Designing an antibody Fv against a PqqD family chaperone

The target is a PqqD family peptide modification chaperone from Candidatus Aenigmatarchaeota archaeon.

Target sequence: MLENKKPLLAKNLKIIEYVGILYATFDGERIWEIDRGTYAVMRMCDGKKTVKEIAKEIAEKIDSTVEDVLPTLERILTDLEKHKFITFL

Starting heavy chain (HC) and light chain (LC) variable domains, each numbered sequentially: VH: EVQLVESGGGLVQPGGSLRLSCAASGFTFSSSEMHWVRQAPGKGLEWVAGINIGDGSTYYADSVKGRFTISADTSKNTAYLQMNSLRAEDTAVYYCARAATVENLQFAYWGQGTLVTVSS VL: DIQMTQSPSSLSASVGDRVTITCRASQDVDIHLAWYQQKPGKAPKLLISWVIFPRSGVPSRFSGSGSGTDFTLTISSLQPEDFATYYCQQDYGLPLTFGQGTKVEIK

Predicted complex (target, then binder):
Amino acid sequence: MLENKKPLLAKNLKIIEYVGILYATFDGERIWEIDRGTYAVMRMCDGKKTVKEIAKEIAEKIDSTVEDVLPTLERILTDLEKHKFITFL
Amino acid sequence: EVQLVESGGGLVQPGGSLRLSCAASGFTFSSSEMHWVRQAPGKGLEWVAGINIGDGSTYYADSVKGRFTISADTSKNTAYLQMNSLRAEDTAVYYCARAATVENLQFAYWGQGTLVTVSS
Amino acid sequence: DIQMTQSPSSLSASVGDRVTITCRASQDVDIHLAWYQQKPGKAPKLLISWVIFPRSGVPSRFSGSGSGTDFTLTISSLQPEDFATYYCQQDYGLPLTFGQGTKVEIK
């Protein structure tokens, strides 16, 4: 179950802000635009919290539930893993 | 289940006063932030006032500051909007809405609204 | 004050179309961006919190994104029940401010 895994942000990923837009890059040559919601999720990927625990923190801050947050969170984390921006521990 | 029920709207002449009530149930009222948002006929949403019930802090849009007073009575689970020196441009449907925390002033819960008409 | 400017003010689209509504903040609002749906005669309904997180019961065709000052609400396949006015809202700072609204009409 993905919800029990612990996502960890890649140490060599750089986040650059240019003209109010966030970009992720490993080497400055290939860049990806990152929305603010995705960036907030990335900052929670410390390799210590499970996906479910991250969903709980988000739910508490937006007055929602884990059940409502978890599908969107899992989709984001899956996409981040595909780009190698995170790994699951 | 969270419920918010507004009352107290009506027709009033310019310069008059009116008090709106928002009866709340289904959540811990004493630790909530309650807000008023209005919508003039055919127009968009405009935030009016808010109260952090826990610490008593109040906040107002410039357009109503000095004329409107937001308050709450925790014994009745009710928020109020006292509207004085009313103007034609205050004509709107007034909604009460609940924010859960200071960090999230986004409103998952709204009342059905109460119409205030200010006309000469 | 943080001004929120929506575009377009209105649009007409057919059932099944992809619809995109944009919202520009006059300054960076970080994650503090929400979207509401409002149907005539009803209170607004919170659709999306924190740019991207849909609320309970919101269909999967609704999604949000954005970075910096530019945010979007996308309806991937417009349905007849999506006929409504949509508002963005920032809660980064007081006063809380809404966009002027985008009216979506079904052709």
């Amino acid at each position: 179950m993905l919800e029990n895994k612990k996502p960890l942000l890649a140490k060599n990923l750089k986040i650059i802000e240019y003209v109010g837009i966030l970009y992720a890059t490993f080497d400055g040559e290939r860049i990806w635009e990152i929305d603010r919601g995705t960036y907030a999720v990335m900052r929670m990927c410390d390799g210590k919290k499970t996906v479910k625990e991250i969903a709980k923190e988000i739910a508490e801050k937006i007055d929602s539930t884990v059940e409502d947050v978890l599908p969107t969170l899992e989709r984001i984390l899956t996409d981040l893993e595909k780009h190698k921006f995170i790994t699951f521990l | 289940e969270v419920q918010l029920v507004e009352s107290g709207g009506g027709l009033v002449q310019p310069g008059g006063s009116l008090r709106l009530s928002c009866a709340a149930s289904g959540f811990t009222f004493s630790s909530s932030e309650m807000h008023w948002v209005r919508q003039a006929p055919g127009k968009g949403l405009e935030w009016v006032a808010g109260i952090n019930i826990g610490d008593g802090s109040t906040y107002y849009a410039d357009s109503v500051k000095g004329r409107f007073t937001i308050s709450a009575d925790t014994s009745k689970n009710t928020a109020y909007l006292q509207m004085n020196s009313l103007r034609a441009e205050d004509t709107a449907v007034y909604y009460c809405a609940r924010a859960a925390t200071v960090e999230n002033l986004q409103f998952a819960y709204w009342g059905q609204g109460t119409l205030v008409t200010v006309s000469s | 004050d943080i001004q929120m400017t929506q575009s377009p003010s209105s649009l007409s689209a057919s059932v099944g179309d992809r619809v995109t509504i944009t919202c520009r903040a006059s300054q960076d609002v970080d994650i503090h961006l929400a979207w509401y749906q409002q149907k005539p005669g009803k209170a607004p309904k919170l659709l999306i919190s924190w740019v991207i997180f849909p609320r309970s019961g919101v269909p999967s065709r609704f999604s949000g994104s954005g970075s910096g000052t530019d945010f979007t609400l996308t309806i991937s396949s417009l349905q007849p029940e999506d006929f409504a006015t949509y508002y963005c809202q920032q809660d980064y700072g007081l006063p809380l401010t809404f966009g002027q609204g985008t009216k979506v009409e079904i052709k």

All structures and all shifts in binding described here are computed predictions, and none has been checked by measurement.

The first trial changes LC Pro54 to Ile and LC Arg55 to Thr, both in CDR-L2, and predicted affinity stays about the same. The proline rests against target Thr72, while the arginine hydrogen bonds to the backbone of target Ile62 and Asp63 and lies against Ser64. Their replacements only graze the target, and LC Ile31 gains a contact with target Arg36. Either the lost contacts matter little or the new one offsets them. Neither change is kept.

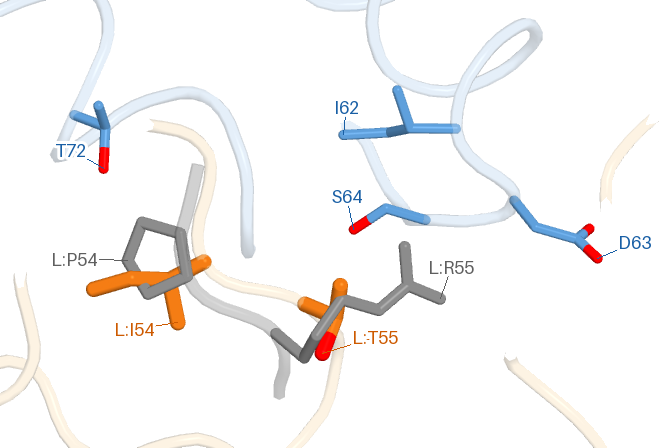
LC Pro54 to Ile and LC Arg55 to Thr, with old side chains in gray, new ones in orange, and target Ile62, Asp63, Ser64 and Thr72 in blue. These views use one predicted model apiece and draw its polar contacts as dashes; only those that persist from model to model count as bonds in the text.

Next, HC Gln106 to Ile in CDR-H3 comes out level with the starting design in the prediction. The glutamine has no lasting contact with the target, whereas the isoleucine reaches target Ile62, and LC Ser67 meets target Asp35. Pairing two hydrophobic side chains is chemically reasonable, but here it brings no clear benefit by itself, and the starting design stays.

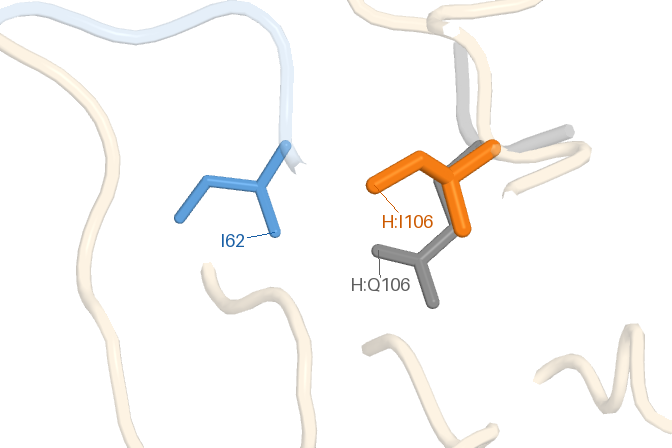
HC Gln106 to Ile, beside target Ile62.

Changing HC Ile53 to Val in CDR-H2 leaves predicted affinity essentially unmoved. Neither side chain engages the target, so removing one carbon probably has little bearing on the interface, although LC Ser67 again meets target Asp35. The change is dropped.

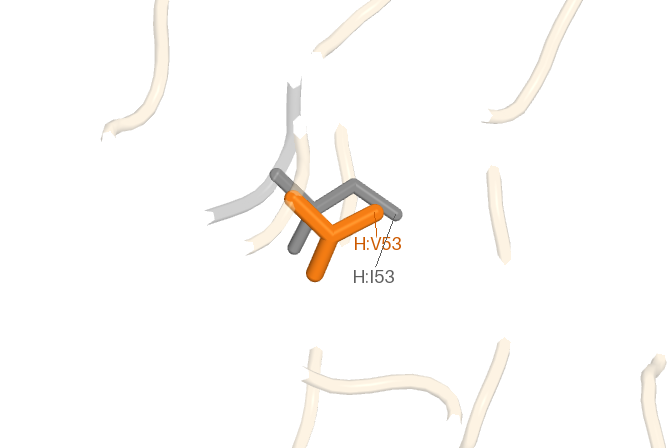
HC Ile53 to Val, with no target residue near enough to be shown.

HC Glu103 to Asp, in CDR-H3, also makes no appreciable difference to the prediction. The glutamate forms a salt bridge with target Lys61. Aspartate keeps the charge but is shorter, and it loses that contact. This suggests that the bridge contributes little, as is common for charge pairs exposed to water. Glutamate stays.

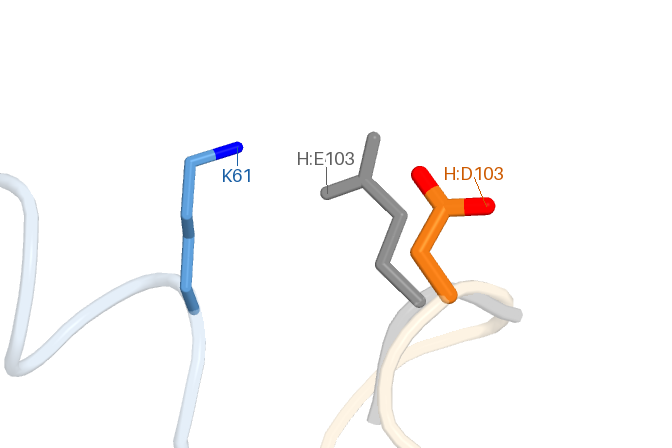
HC Glu103 to Asp, shown with target Lys61.

With LC Pro54 to Ser, predicted affinity holds steady. The small polar serine only brushes target Asp68 and Thr72, where the proline ring sat against Thr72. Elsewhere, LC Ile31 picks up target Arg36, LC Phe53 target Val41, and LC Ser67 target Asp35. These adjustments bring no net advantage, and the serine is not adopted.

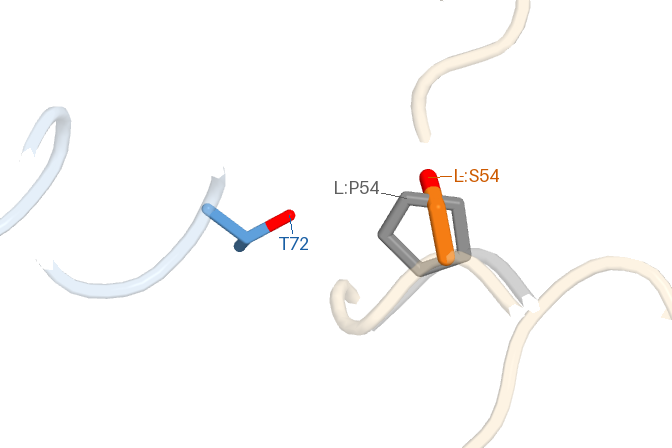
LC Pro54 to Ser, shown with target Thr72.

LC Pro54 to Ile, now on its own, ties with the starting design in the prediction. Like serine, isoleucine skims target Asp68 and Thr72, and the contact between LC Ser67 and target Asp35 appears. The loop seems not to depend on the rigidity of proline here. The starting design remains the best design so far.

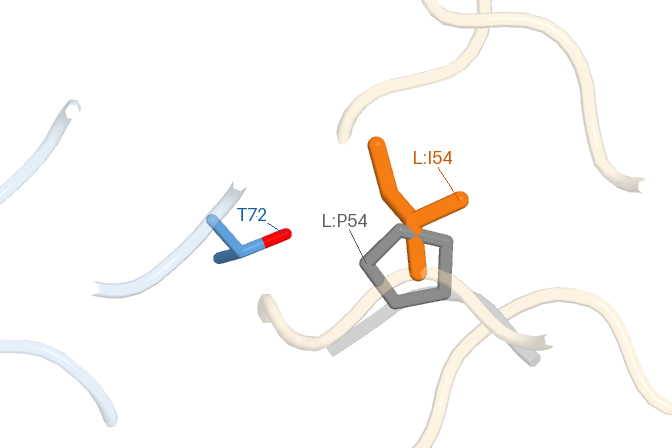
LC Pro54 to Ile, shown with target Thr72.

The next trial combines HC Glu103 to Lys with LC Val51 to Ala in CDR-L2, and it comes out behind in the prediction. Beforehand, the glutamate pairs with target Lys61 and the valine has no consistent contact. The variant cannot be placed reliably on the target, so there are no new contacts to read. A lysine might repel target Lys61, which could cost more than simply losing the bridge, or alanine might support its loop less well. The two effects cannot be separated, and both changes are discarded.

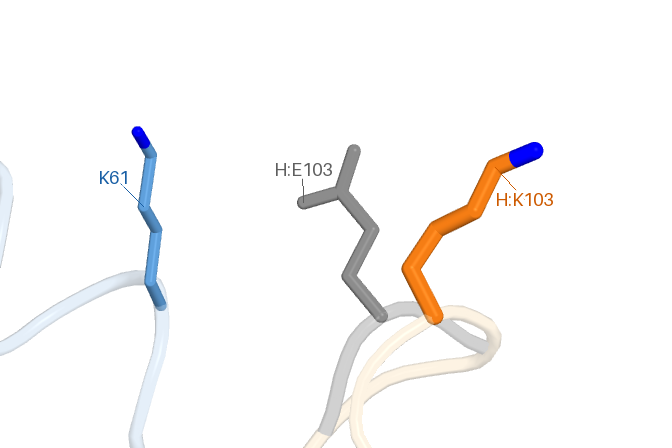
HC Glu103 to Lys, shown with target Lys61.

When HC Gln106 to Ile is paired with HC Phe107 to Leu in CDR-H3, predicted affinity increases. HC Ile106 again lies against target Ile62, while neither residue at HC position 107 holds a target contact. Nearby, HC Tyr109 now touches and hydrogen bonds to target Asp63, and LC Arg55 forms a salt bridge with the same aspartate, though HC Asn104 stops leaning on target Lys61. Since the isoleucine alone made no difference, the leucine appears to matter, by itself or in partnership, perhaps by letting the loop settle differently. Both changes are carried forward.

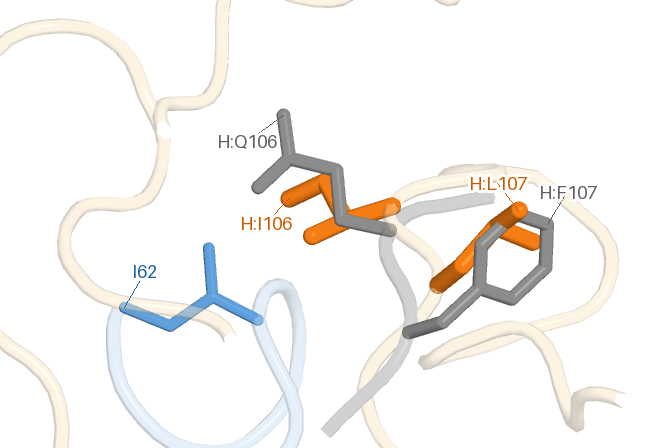
HC Gln106 to Ile and HC Phe107 to Leu, shown with target Ile62.

On this new background, LC Val51 to Lys makes predicted affinity decrease sharply. The valine sits just within reach of target Arg36 and Gly37, at the start of a helix. The lysine variant has no dependable modelled binding position. A plausible reading is that a long, positive side chain is both crowded here and repelled by the arginine. Valine is retained.

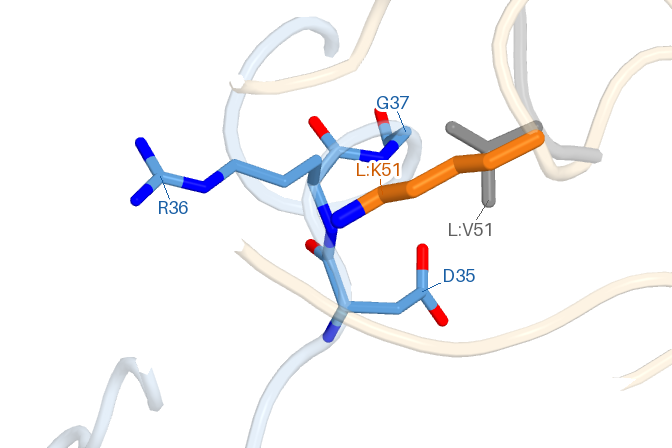
LC Val51 to Lys, overlaid on the earlier design's pose, with target Asp35, Arg36 and Gly37.

LC Pro54 to Tyr comes out far behind the best design so far in the prediction. Proline contacts target Thr72, but with tyrosine the arrangement of the complex is uncertain. Serine and isoleucine were tolerated here, albeit in the starting design, so the likelier problem is the bulk of an aromatic ring against the target helix rather than the loss of proline. The change is rejected.

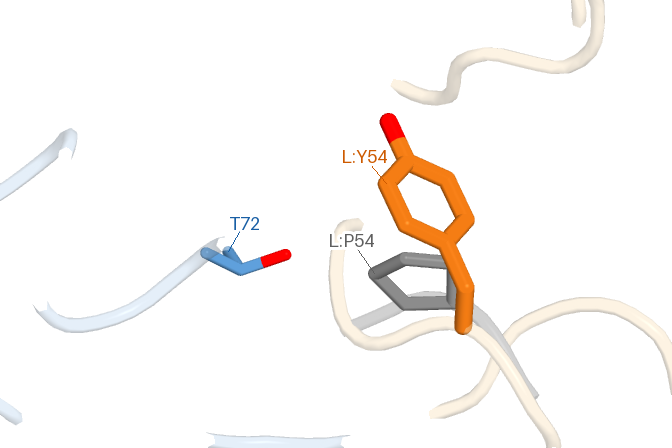
LC Pro54 to Tyr, shown with target Thr72.

HC Leu105 to Pro, in CDR-H3, brings a large increase in predicted affinity. Neither residue makes a sustained target contact, and the only gain is a hydrogen bond from HC Thr101 to the backbone of target Lys61. The contacts alone hardly explain so large an effect. Proline restricts the backbone and may hold the loop in a shape that suits the end of this target helix. It joins the best design so far.

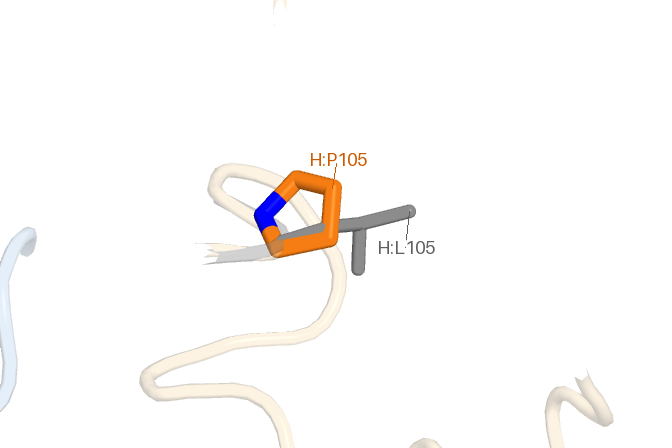
HC Leu105 to Pro, with no target residue near enough to be shown.

Predicted affinity decreases when HC Tyr109 to Gln in CDR-H3 is combined with LC Ser56 to Arg in CDR-L2. Glutamine gives up the tyrosine's hydrogen bond and close fit with target Asp63. Arginine replaces the serine's hydrogen bond to target Asp68 with a salt bridge and side-chain contact. HC Arg98 gains a bridge to target Asp63, among other additions, but HC Ala100 loses target Ile62 and HC Thr101 loses target Lys61. The new charge pairs apparently do not repay the loosening of CDR-H3, although neither change can be blamed alone. Neither is kept.

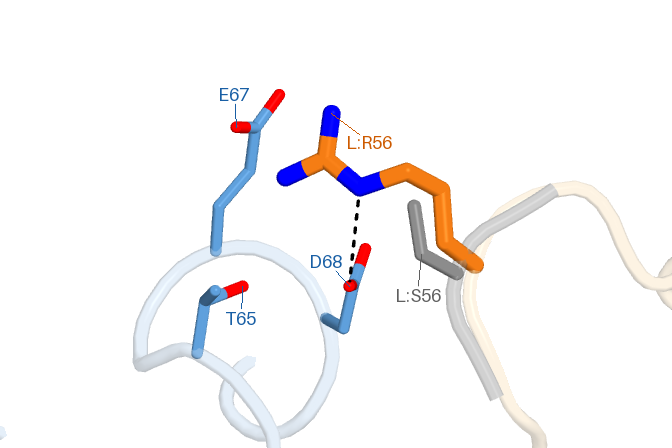
LC Ser56 to Arg, shown with target Thr65, Glu67 and Asp68.

LC Phe53 to Trp, in CDR-L2, falls behind in the prediction. Phenylalanine nestles among target Ile58, Ile62, Val69 and Thr72, a largely hydrophobic patch between helices. Tryptophan keeps these and adds target Val41 and Leu73, and HC Arg98 bridges to target Asp63. However, LC Trp50 loses target Ile58, and HC Thr101 loses its hydrogen bond to target Lys61. The larger ring may touch more of the target at the price of displacing its neighbors. Phenylalanine stays.

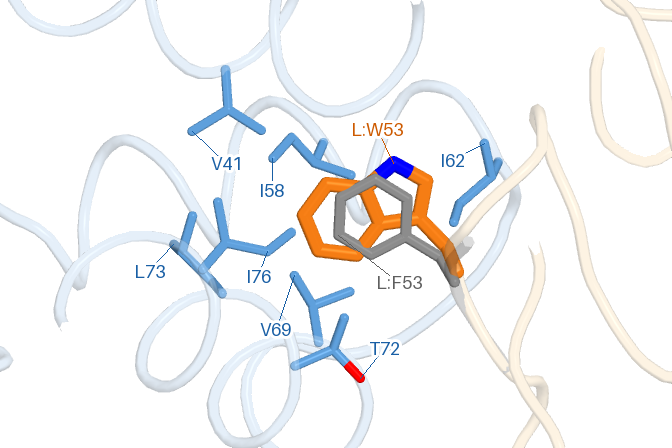
LC Phe53 to Trp, among target Val41, Ile58, Ile62, Val69, Thr72, Leu73 and Ile76.

With HC Asn104 to Arg in CDR-H3, predicted affinity decreases greatly. The asparagine hydrogen bonds to the backbone of target Lys61, whereas the arginine finds no stable partner. HC Thr101 also lets go of that lysine, and HC Ala100 shifts from target Ile62 to Asp63. Contacts gained by HC Arg98 and LC Pro54 do not compensate. A long, positive side chain probably sits poorly beside the target lysine, and the change is set aside.

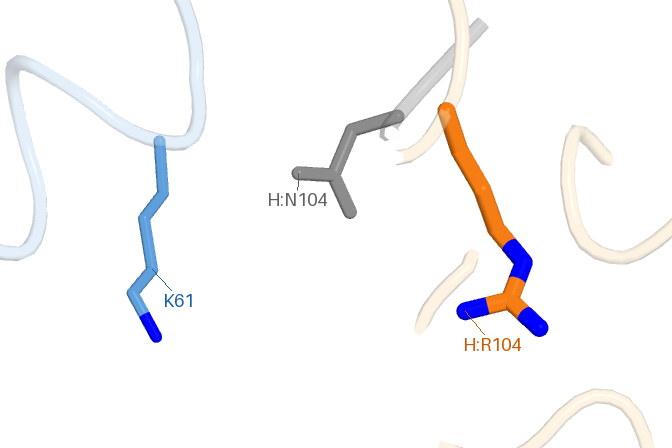
HC Asn104 to Arg, shown with target Lys61.

LC Ile31 to Trp, in CDR-L1, comes out far ahead in the prediction. Isoleucine touches target Gly37 and Ala40, while tryptophan spreads along that helix over Tyr39, Ala40 and Arg43. Its broad ring plausibly suits a surface where a small alanine leaves room beside an aromatic ring and an arginine. HC Arg98, Ala100 and Ala108 also gain contacts with target Asp63. HC Thr101 and Asn104 lose their hydrogen bonds to the backbone of target Lys61, so those bonds seem dispensable in this design. The tryptophan is kept.

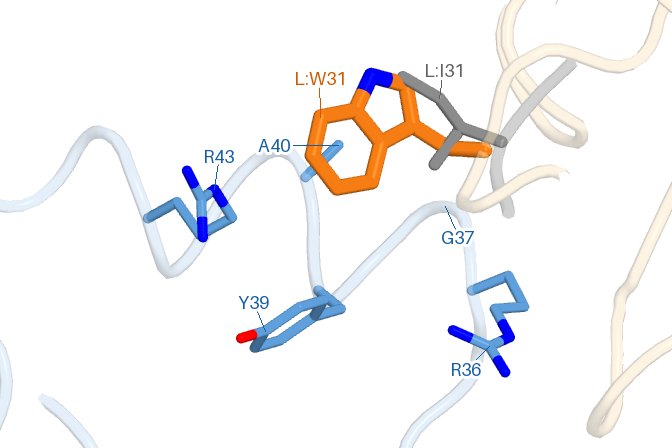
LC Ile31 to Trp, shown with target Arg36, Gly37, Tyr39, Ala40 and Arg43.

The best design overall carries HC Leu105 to Pro, HC Gln106 to Ile, HC Phe107 to Leu and LC Ile31 to Trp. It is far ahead of the starting design in the prediction, and its interface is modelled with confidence.

Final sequence: VH: EVQLVESGGGLVQPGGSLRLSCAASGFTFSSSEMHWVRQAPGKGLEWVAGINIGDGSTYYADSVKGRFTISADTSKNTAYLQMNSLRAEDTAVYYCARAATVENPILAYWGQGTLVTVSS VL: DIQMTQSPSSLSASVGDRVTITCRASQDVDWHLAWYQQKPGKAPKLLISWVIFPRSGVPSRFSGSGSGTDFTLTISSLQPEDFATYYCQQDYGLPLTFGQGTKVEIK

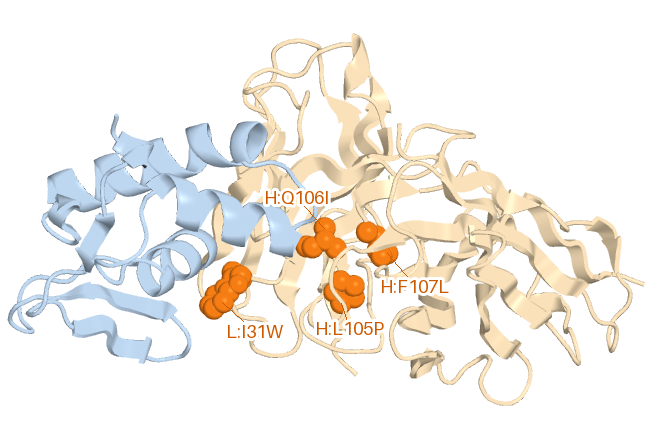
The final complex, with the target in pale blue, the binder in pale orange, and side chains that differ from the start as orange spheres.

The predictions favor a binder that covers this target's helices with well-fitted hydrophobic side chains. LC Trp50 and Phe53 cover the patch around target Ile58 and Ile62, with phenylalanine preferred to tryptophan at LC position 53, and LC Ile52 reaches target Gly37 and Ile76. A large aromatic ring is favored at LC position 31, against target Tyr39, Ala40 and Arg43. In CDR-H3, the preferred run is HC Pro105, Ile106 and Leu107, which probably works through loop shape as well as the contact with target Ile62. Polar contacts surround this center: HC Arg98 pairs with target Asp63, which HC Tyr109 also touches, and LC Asp28 pairs with target Arg36.

The predictions disfavor long, positive side chains at LC position 51 and HC position 104, near target Arg36 and Lys61 respectively, and a bulky ring at LC position 54. They also give little reason to add salt bridges or extra contacts at the expense of the fit of neighboring residues.